# Side-chain swaps in a nanobody against prefoldin subunit beta

A binder for this site on prefoldin subunit beta, from Euryarchaeota, faces two kinds of surface. The target's helices mix nonpolar leucines and isoleucines with many polar glutamines, while its N-terminal loop presents exposed backbone. The chemical problem is to fit both at once without leaving buried polar groups unpaired. Nothing here comes from an assay: all structures and effects on binding are a model's predictions.

Target sequence: MSGQIPPQLQNQIMQLQQLQAQLQALQGQKIQLESMLRENEDALEELNKAKDDEIVYKSVGEILVKSTKDDAIKELVDKKETMNIRKQTLDRQEERLQKRLTQLQEQIQGILGGLGANQGEA

Starting nanobody: QLQLVESGGGLVQAGGSLRLSCTASGSYVLAGWFRQGPGKEREFVAYIGASGGLTYYADSVKGRFTISRDNAKNTLYLQMNSLKSEDTAVYYCAAIYERGSSLYAVWGKGTRVTVSS

Backbone model:
């Protein structure tokens, strides 16, 4: 038989949907960050092949700014470290969201189980 | 209101497989399967969200049962593998659907699964 569900269950289902959306957004940020890390690594590989006195250019907006091999490597290494720290932060946030999602799923299962038991009583 | 029709129940040997289907007359937010074995209360088996990516299973069926859905057909599936005699039950489809600003629950009539030793 159909019936309106309790307000507590409605709120929990809405929270479940919100948590799933937050987790998906965070996973998208991780994919973007991993792409940036790959680009950084590729650039470092090419710079390490360059001659020590080679002039390089870096993109600042729509402008190319003259730089040196050593300065470019230092900048890329610093950015790589910053991106790795950010990745660790995103990993911790993802773990917290997953735990909260699992807890909410267990609460919803408990309420649904109670509804199922009442339907099954003769 | 939303209606649910189960199918796919039957007799199967232990260790075998069976797939249950549940066709919905419309959209839902969350849907799943419950079962009631002989002399037991109805218990939760699995549920799945509307997008199909949000699944949750009872410990007793994890690794053996898979819930899925076909959004084009508004059909929910329960693939049951490595069946045991304790899986013998009437399996009920259930859904949570939206009407206006409120959520409602609906149940199917159930489909019988018998697992023989």
């Amino acid at each position: 038989m159909s019936g309106q569900i309790p307000p507590q269950l409605q709120n929990q289902i809405m929270q479940l949907q919100q948590l799933q959306a937050q987790l998906q957004a965070l996973q998208g940020q991780k994919i973007q960050l991993e792409s940036m890390l790959r680009e950084n690594e590729d650039a470092l590989e090419e710079l390490n092949k360059a001659k020590d006195d080679e002039i390089v250019y870096k993109s600042v907006g729509e402008i190319l700014v003259k730089s040196t091999k050593d300065d470019a490597i230092k900048e890329l290494v610093d950015k790589k470290e910053t991106m790795n720290i950010r990745k660790q932060t995103l990993d911790r946030q993802e773990e917290r969201l997953q735990k909260r999602l699992t807890q909410l799923q267990e609460q919803i299962q408990g309420i649904l189980g109670g509804l199922g038991a009442n339907q099954g009583e003769a | 209101q939303l209606q649910l029709v189960e199918s796919g129940g039957g007799l199967v040997q232990a260790g075998g497989s069976l797939r249950l289907s549940c066709t919905a007359s419309g959209s839902y937010v969350l849907a799943g399967w419950f079962r009631q074995g002989p002399g037991k209360e109805r218990e939760f088996v699995a549920y799945i969200g509307a997008s199909g990516g949000l699944t949750y299973y009872a410990d007793s069926v994890k690794g053996r049962f898979t819930i899925s859905r076909d959004n084009a057909k508004n059909t929910l599936y329960l693939q049951m593998n490595s069946l045991k005699s304790e899986d013998t039950a009437v399996y009920y489809c259930a859904a949570i659907y939206e009407r206006g600003s409120s959520l409602y629950a609906v149940w199917g009539k159930g489909t019988r699964v018998t697992v023989s030793s």

Residues are numbered sequentially along each chain, not by an antibody convention. Every swap is made in the binder, and each trial is compared with the current lead, which at first is the starting nanobody.

Trial 1. V106→G removes a side chain that rests against target S2 in the N-terminal loop. Predicted binding is about the same, and the current lead stays. The glycine only grazes target M1 and S2, which suggests that the valine's contact contributes little.

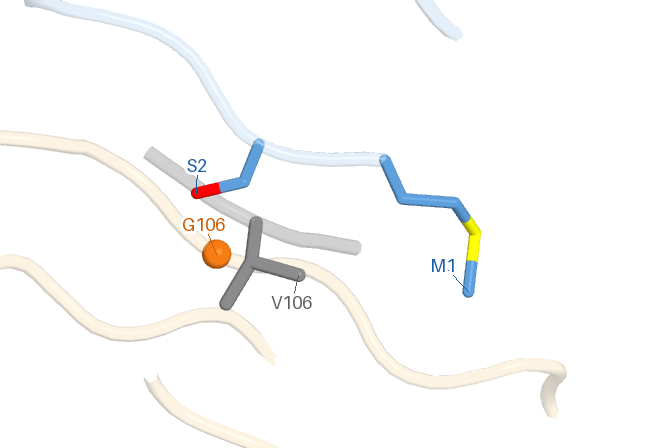
V106→G beside target M1 and S2, with the old side chain in gray, the new one in orange and target residues in blue. Each close-up shows one of several predicted models, with close polar atoms joined by dashes; the text counts only contacts that most of the models share.

Trial 2. S101→G trims a serine that only brushes target Q10. Predicted affinity holds level, so the swap is not kept. The glycine has no steady contact with the target, and the serine hydroxyl appears to be dispensable.

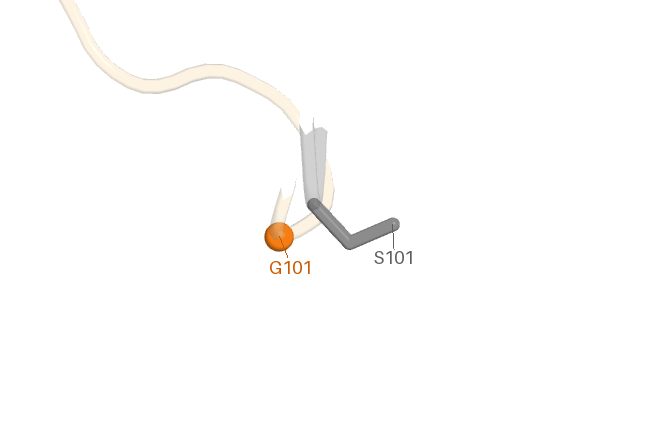
S101→G, with no target residue near enough to be drawn.

Trial 3. Y97→W + L103→V + A105→T alters three residues that meet the target's N-terminal region. Binder Y97 hydrogen-bonds to target S2, and the backbone of binder A105 bonds to target S2 and G3. Binder L103 pairs its backbone with that of target I5 and lies against target I5, Q10 and I13. Predicted binding is far weaker, and the set is dropped. The model cannot place this variant reliably, so its contacts are unknown. Valine and threonine both branch close to the backbone and might crowd the paired chains, but no single swap can be blamed.

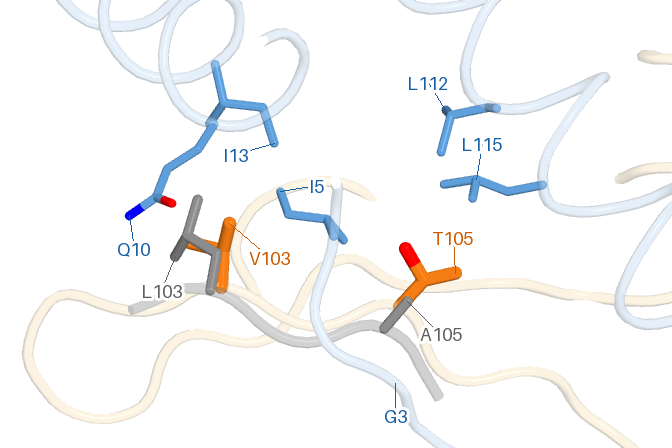
L103→V and A105→T with target G3, I5, Q10, I13, L112 and L115.

Trial 4. Y47→I replaces a tyrosine that lies across target Q105, I108, Q109 and L112 and hydrogen-bonds to the backbone of target Q105. Predicted affinity falls, and the tyrosine stays. No dependable bound structure emerges. A plausible reason is that isoleucine is too short to cover the stretch of helix that the flat ring spans.

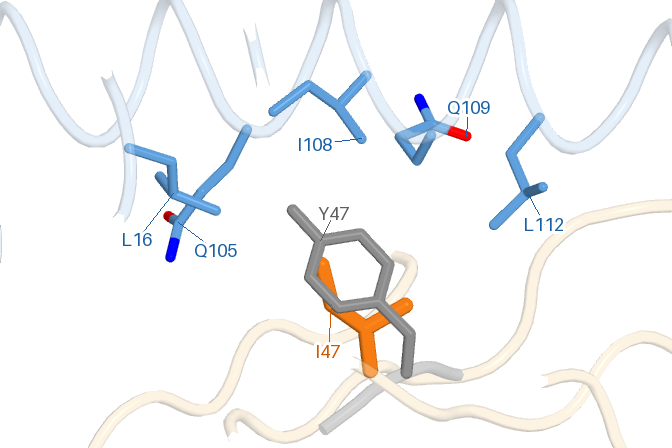
Y47→I with target L16, Q105, I108, Q109 and L112.

Trial 5. A50→S + E98→Y + S102→E changes two residues with no steady target contact, along with binder S102, which touches and hydrogen-bonds to target Q4. Predicted binding hardly moves, and none of the swaps is carried forward. The new glutamate retains a hydrogen bond to target Q4, the tyrosine skims target Q17, and the new serine finds no partner. Binder L30 also loses its contact with target I13. These changes may each be minor, or they may offset one another.

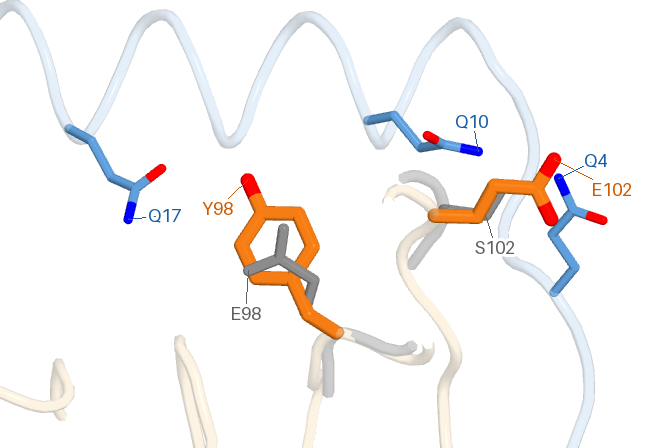
S102→E and E98→Y with target Q4, Q10 and Q17.

Trial 6. S101→R puts a long, positively charged side chain in place of the serine that brushes target Q10. Predicted affinity is essentially unchanged, as is the current lead. The arginine touches that glutamine just as lightly, while elsewhere binder W107 gains a hydrogen bond to target Q119. With both glycine and arginine tolerated, this side chain probably faces mostly solvent.

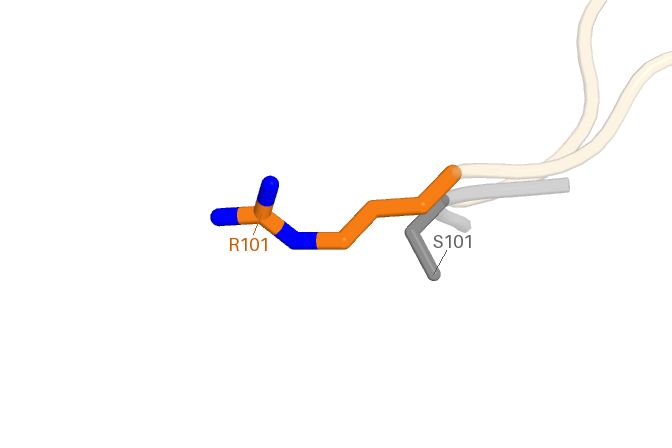
S101→R, with no target residue within drawing range.

Trial 7. V29→L + S101→A + V106→A changes residues that respectively rest on target Q17, graze target Q10 and lean on target S2. Predicted binding stays about level, and the set is not adopted. Each new side chain makes only glancing contact with the same partner, and the backbone of binder A105 loses its hydrogen bond to target S2. These contacts seem to be peripheral.

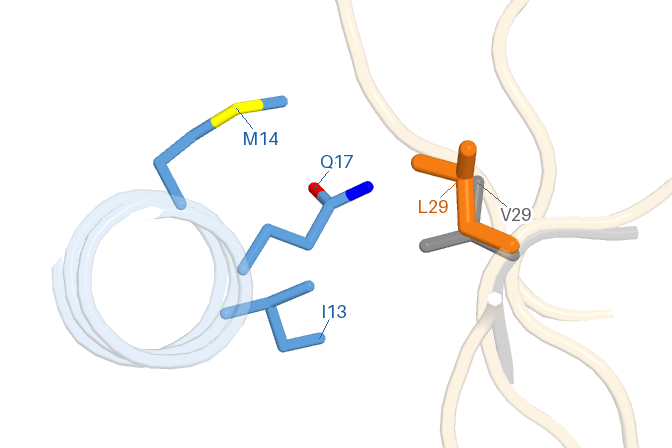
V29→L with target I13, M14 and Q17.

Trial 8. A105→L enlarges a residue that meets the target through its backbone, with hydrogen bonds to target S2 and G3. Predicted affinity rises, and this variant becomes the current lead. The leucine preserves both bonds and reaches target L115, while binder R42 gains a backbone hydrogen bond with target A117. The likely benefit is extra buried nonpolar surface, at a position that now touches both the target's N-terminal loop and its C-terminal helix.

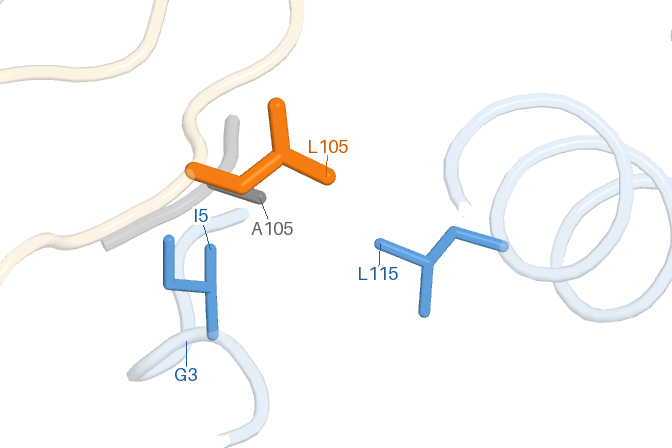
A105→L with target G3, I5 and L115.

Trial 9. Y104→N exchanges a ring lying against target G3 and Q4 for a small amide. There is no clear change in predicted binding, so the tyrosine remains. Asparagine touches the same two residues, suggesting that a ring is not required. Binder E41 gains a contact with target E121, and binder L105 loses its contact with target L115, a warning against crediting the leucine's benefit to that one contact alone.

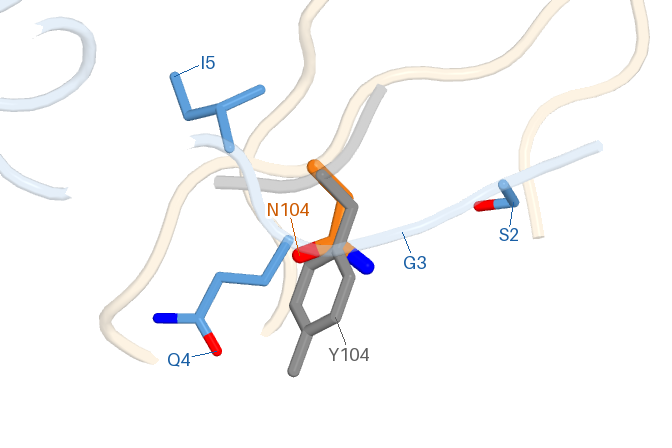
Y104→N with target S2, G3, Q4 and I5.

Trial 10. Y47→L replaces the tyrosine that, in the current lead, covers target Q105, I108 and L112. Predicted affinity falls steeply, and the swap is discarded. The model finds no trustworthy placement for the variant. Since neither leucine nor isoleucine can stand in, nonpolar character alone seems insufficient. The ring's reach, its flat face or its hydroxyl may matter, and these swaps do not separate them.

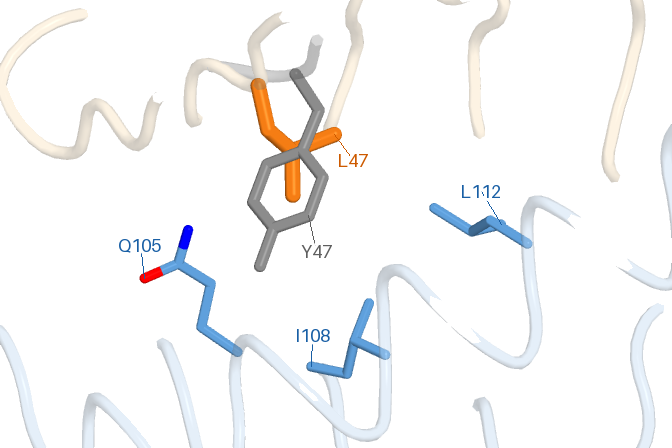
Y47→L with target Q105, I108 and L112.

Trial 11. L105→S puts a small polar residue where leucine touches target L115 and makes backbone hydrogen bonds to target S2 and G3. Predicted binding is weaker, so the leucine is retained. Serine keeps both bonds but does not reach target L115. Binder F34 also loses contact with target G116, and binder E41 and R42 lose their links to target A117. Both alanine and serine rank below leucine, so a larger nonpolar side chain probably helps seat the end of this target helix.

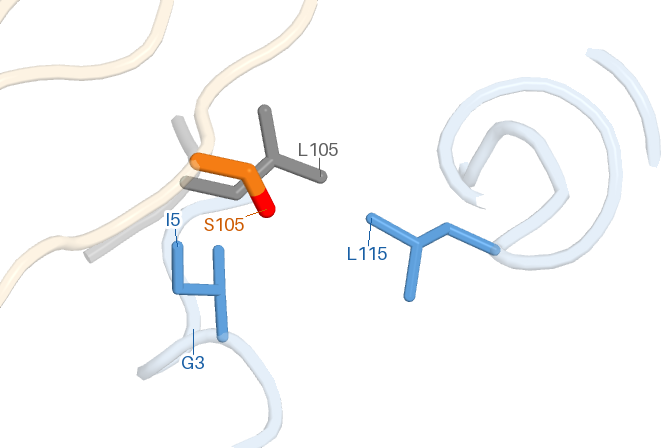
L105→S with target G3, I5 and L115.

Trial 12. L54→N substitutes a polar side chain of similar size for a leucine nestled among target L16, Q20 and L101. Predicted affinity falls, and the current lead stands. Asparagine still touches target L16 and Q20 and adds a hydrogen bond to target Q105, but it loses target L101, and binder E41 parts from target A117. The new bond probably cannot repay the lost nonpolar contact and the cost of stripping water from an amide.

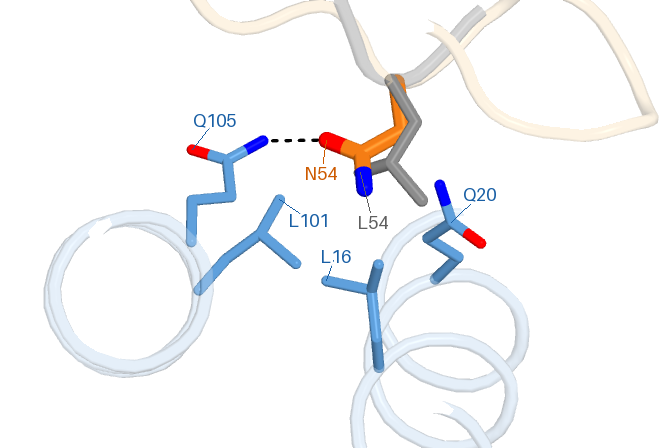
L54→N with target L16, Q20, L101 and Q105.

Trial 13. L103→M changes the leucine that sits against target I5, Q10 and I13 and makes backbone hydrogen bonds to the first two. Predicted binding is stronger, and the methionine joins the current lead. Its partners and hydrogen bonds are the same, so the contacts do not explain the gain. One possibility is that the flexible, unbranched side chain fits this surface more closely.

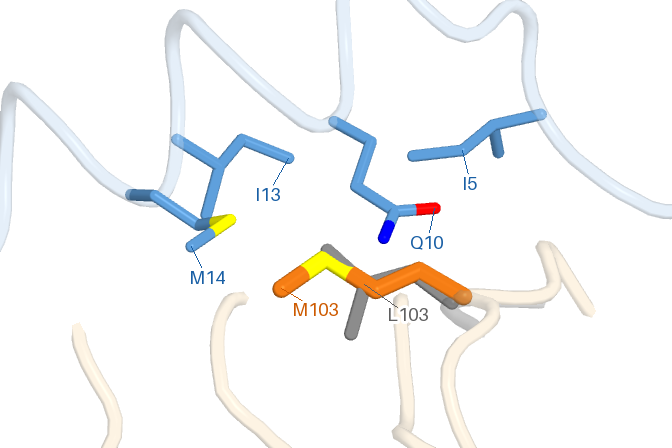
L103→M with target I5, Q10, I13 and M14.

Trial 14. M103→S shortens the side chain that now lies on target I5, Q10 and I13. Predicted affinity falls, and methionine keeps its place. Serine still pairs with the backbone of target I5 and touches target I5 and Q10, but it loses target I13 and the hydrogen bond to target Q10. Leucine and methionine both reach that isoleucine, so nonpolar length appears to matter here.

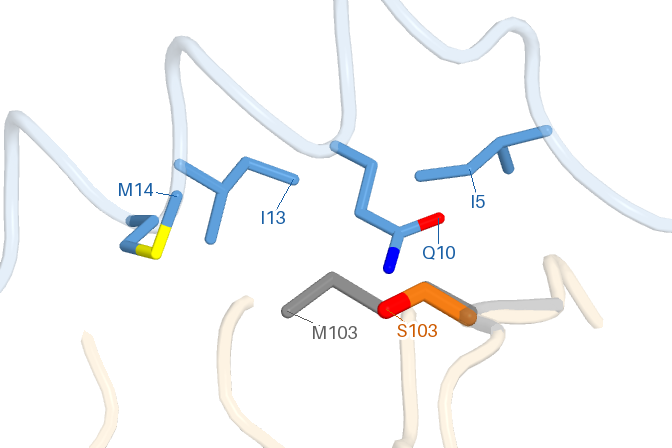
M103→S with target I5, Q10, I13 and M14.

Trial 15. G49→L + R99→L + L105→M changes two residues without steady target contacts, plus the leucine that touches target L115 and pairs with the backbone of target G3. Predicted affinity rises, and all three swaps pass into the current lead. Binder L49 settles against target L16, Q17 and Q20, binder L99 has no steady partner, and binder M105 keeps the backbone bond but loses target L115. Binder Y47 trades target Q105 for L16, binder L54 picks up target Q105, and binder W107 reaches target M1, while binder S51 loses a hydrogen bond to target Q20. Filling the space beside the former glycine is an appealing explanation, although no variant isolates that swap.

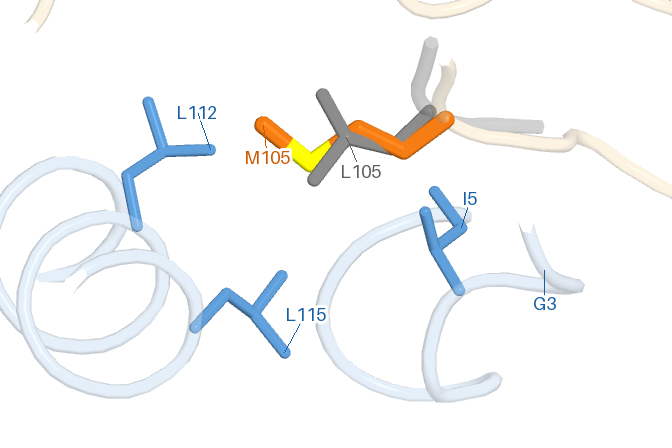
L105→M with target G3, I5, L112 and L115.

Trial 16. V29→L lengthens a side chain that now only skims target I13 and Q17. Predicted binding is much the same, and the valine stays. Leucine makes fuller contact with target I13, and binder Q36 gains a hydrogen bond to the backbone of target G120. However, binder L30 loses target I13, binder S101 loses its backbone bond to target Q10, and binder W107 loses target M1. The swap seems to redistribute contacts without a net benefit.

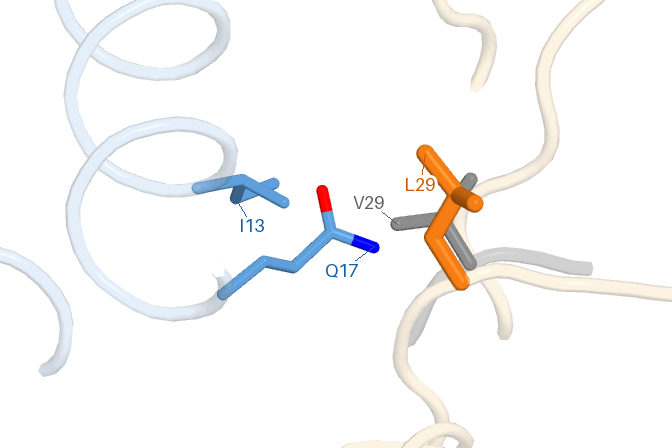
V29→L with target I13 and Q17.

The best design overall comes from trial 15 and differs from the start by G49→L + R99→L + L103→M + A105→M. Its predicted binding is far stronger than that of the starting nanobody, though the model is only moderately confident of the interface.

Final nanobody: QLQLVESGGGLVQAGGSLRLSCTASGSYVLAGWFRQGPGKEREFVAYILASGGLTYYADSVKGRFTISRDNAKNTLYLQMNSLKSEDTAVYYCAAIYELGSSMYMVWGKGTRVTVSS

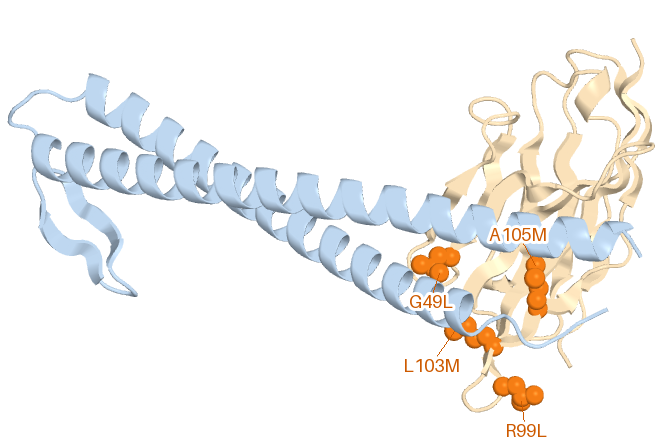
The whole final complex, with the target in pale blue, the binder in pale orange and the side chains that differ from the start as orange spheres.

For this target, the predictions favor a binder that pairs its backbone with the N-terminal loop and lays substantial nonpolar side chains against the helices. Binder positions 103 and 105 supply the backbone bonds to target I5 and G3. Methionine is preferred at binder 103, where it reaches target I13. At binder 105, leucine outranks alanine and serine, while methionine is supported only in combination with other swaps.

Along the helices, the predictions favor tyrosine at binder 47, over target I108 and L112, and leucine at binder 54, between target L16 and L101. Leucine at binder 49 extends this patch, though its own share of the predicted gain is unknown. Binder positions 29, 101, 104 and 106 tolerate the swaps tried but offer no clear predicted gain. The choices to avoid are leucine or isoleucine at binder 47 and small polar side chains at binder 54, 103 or 105, even when they preserve or add a hydrogen bond.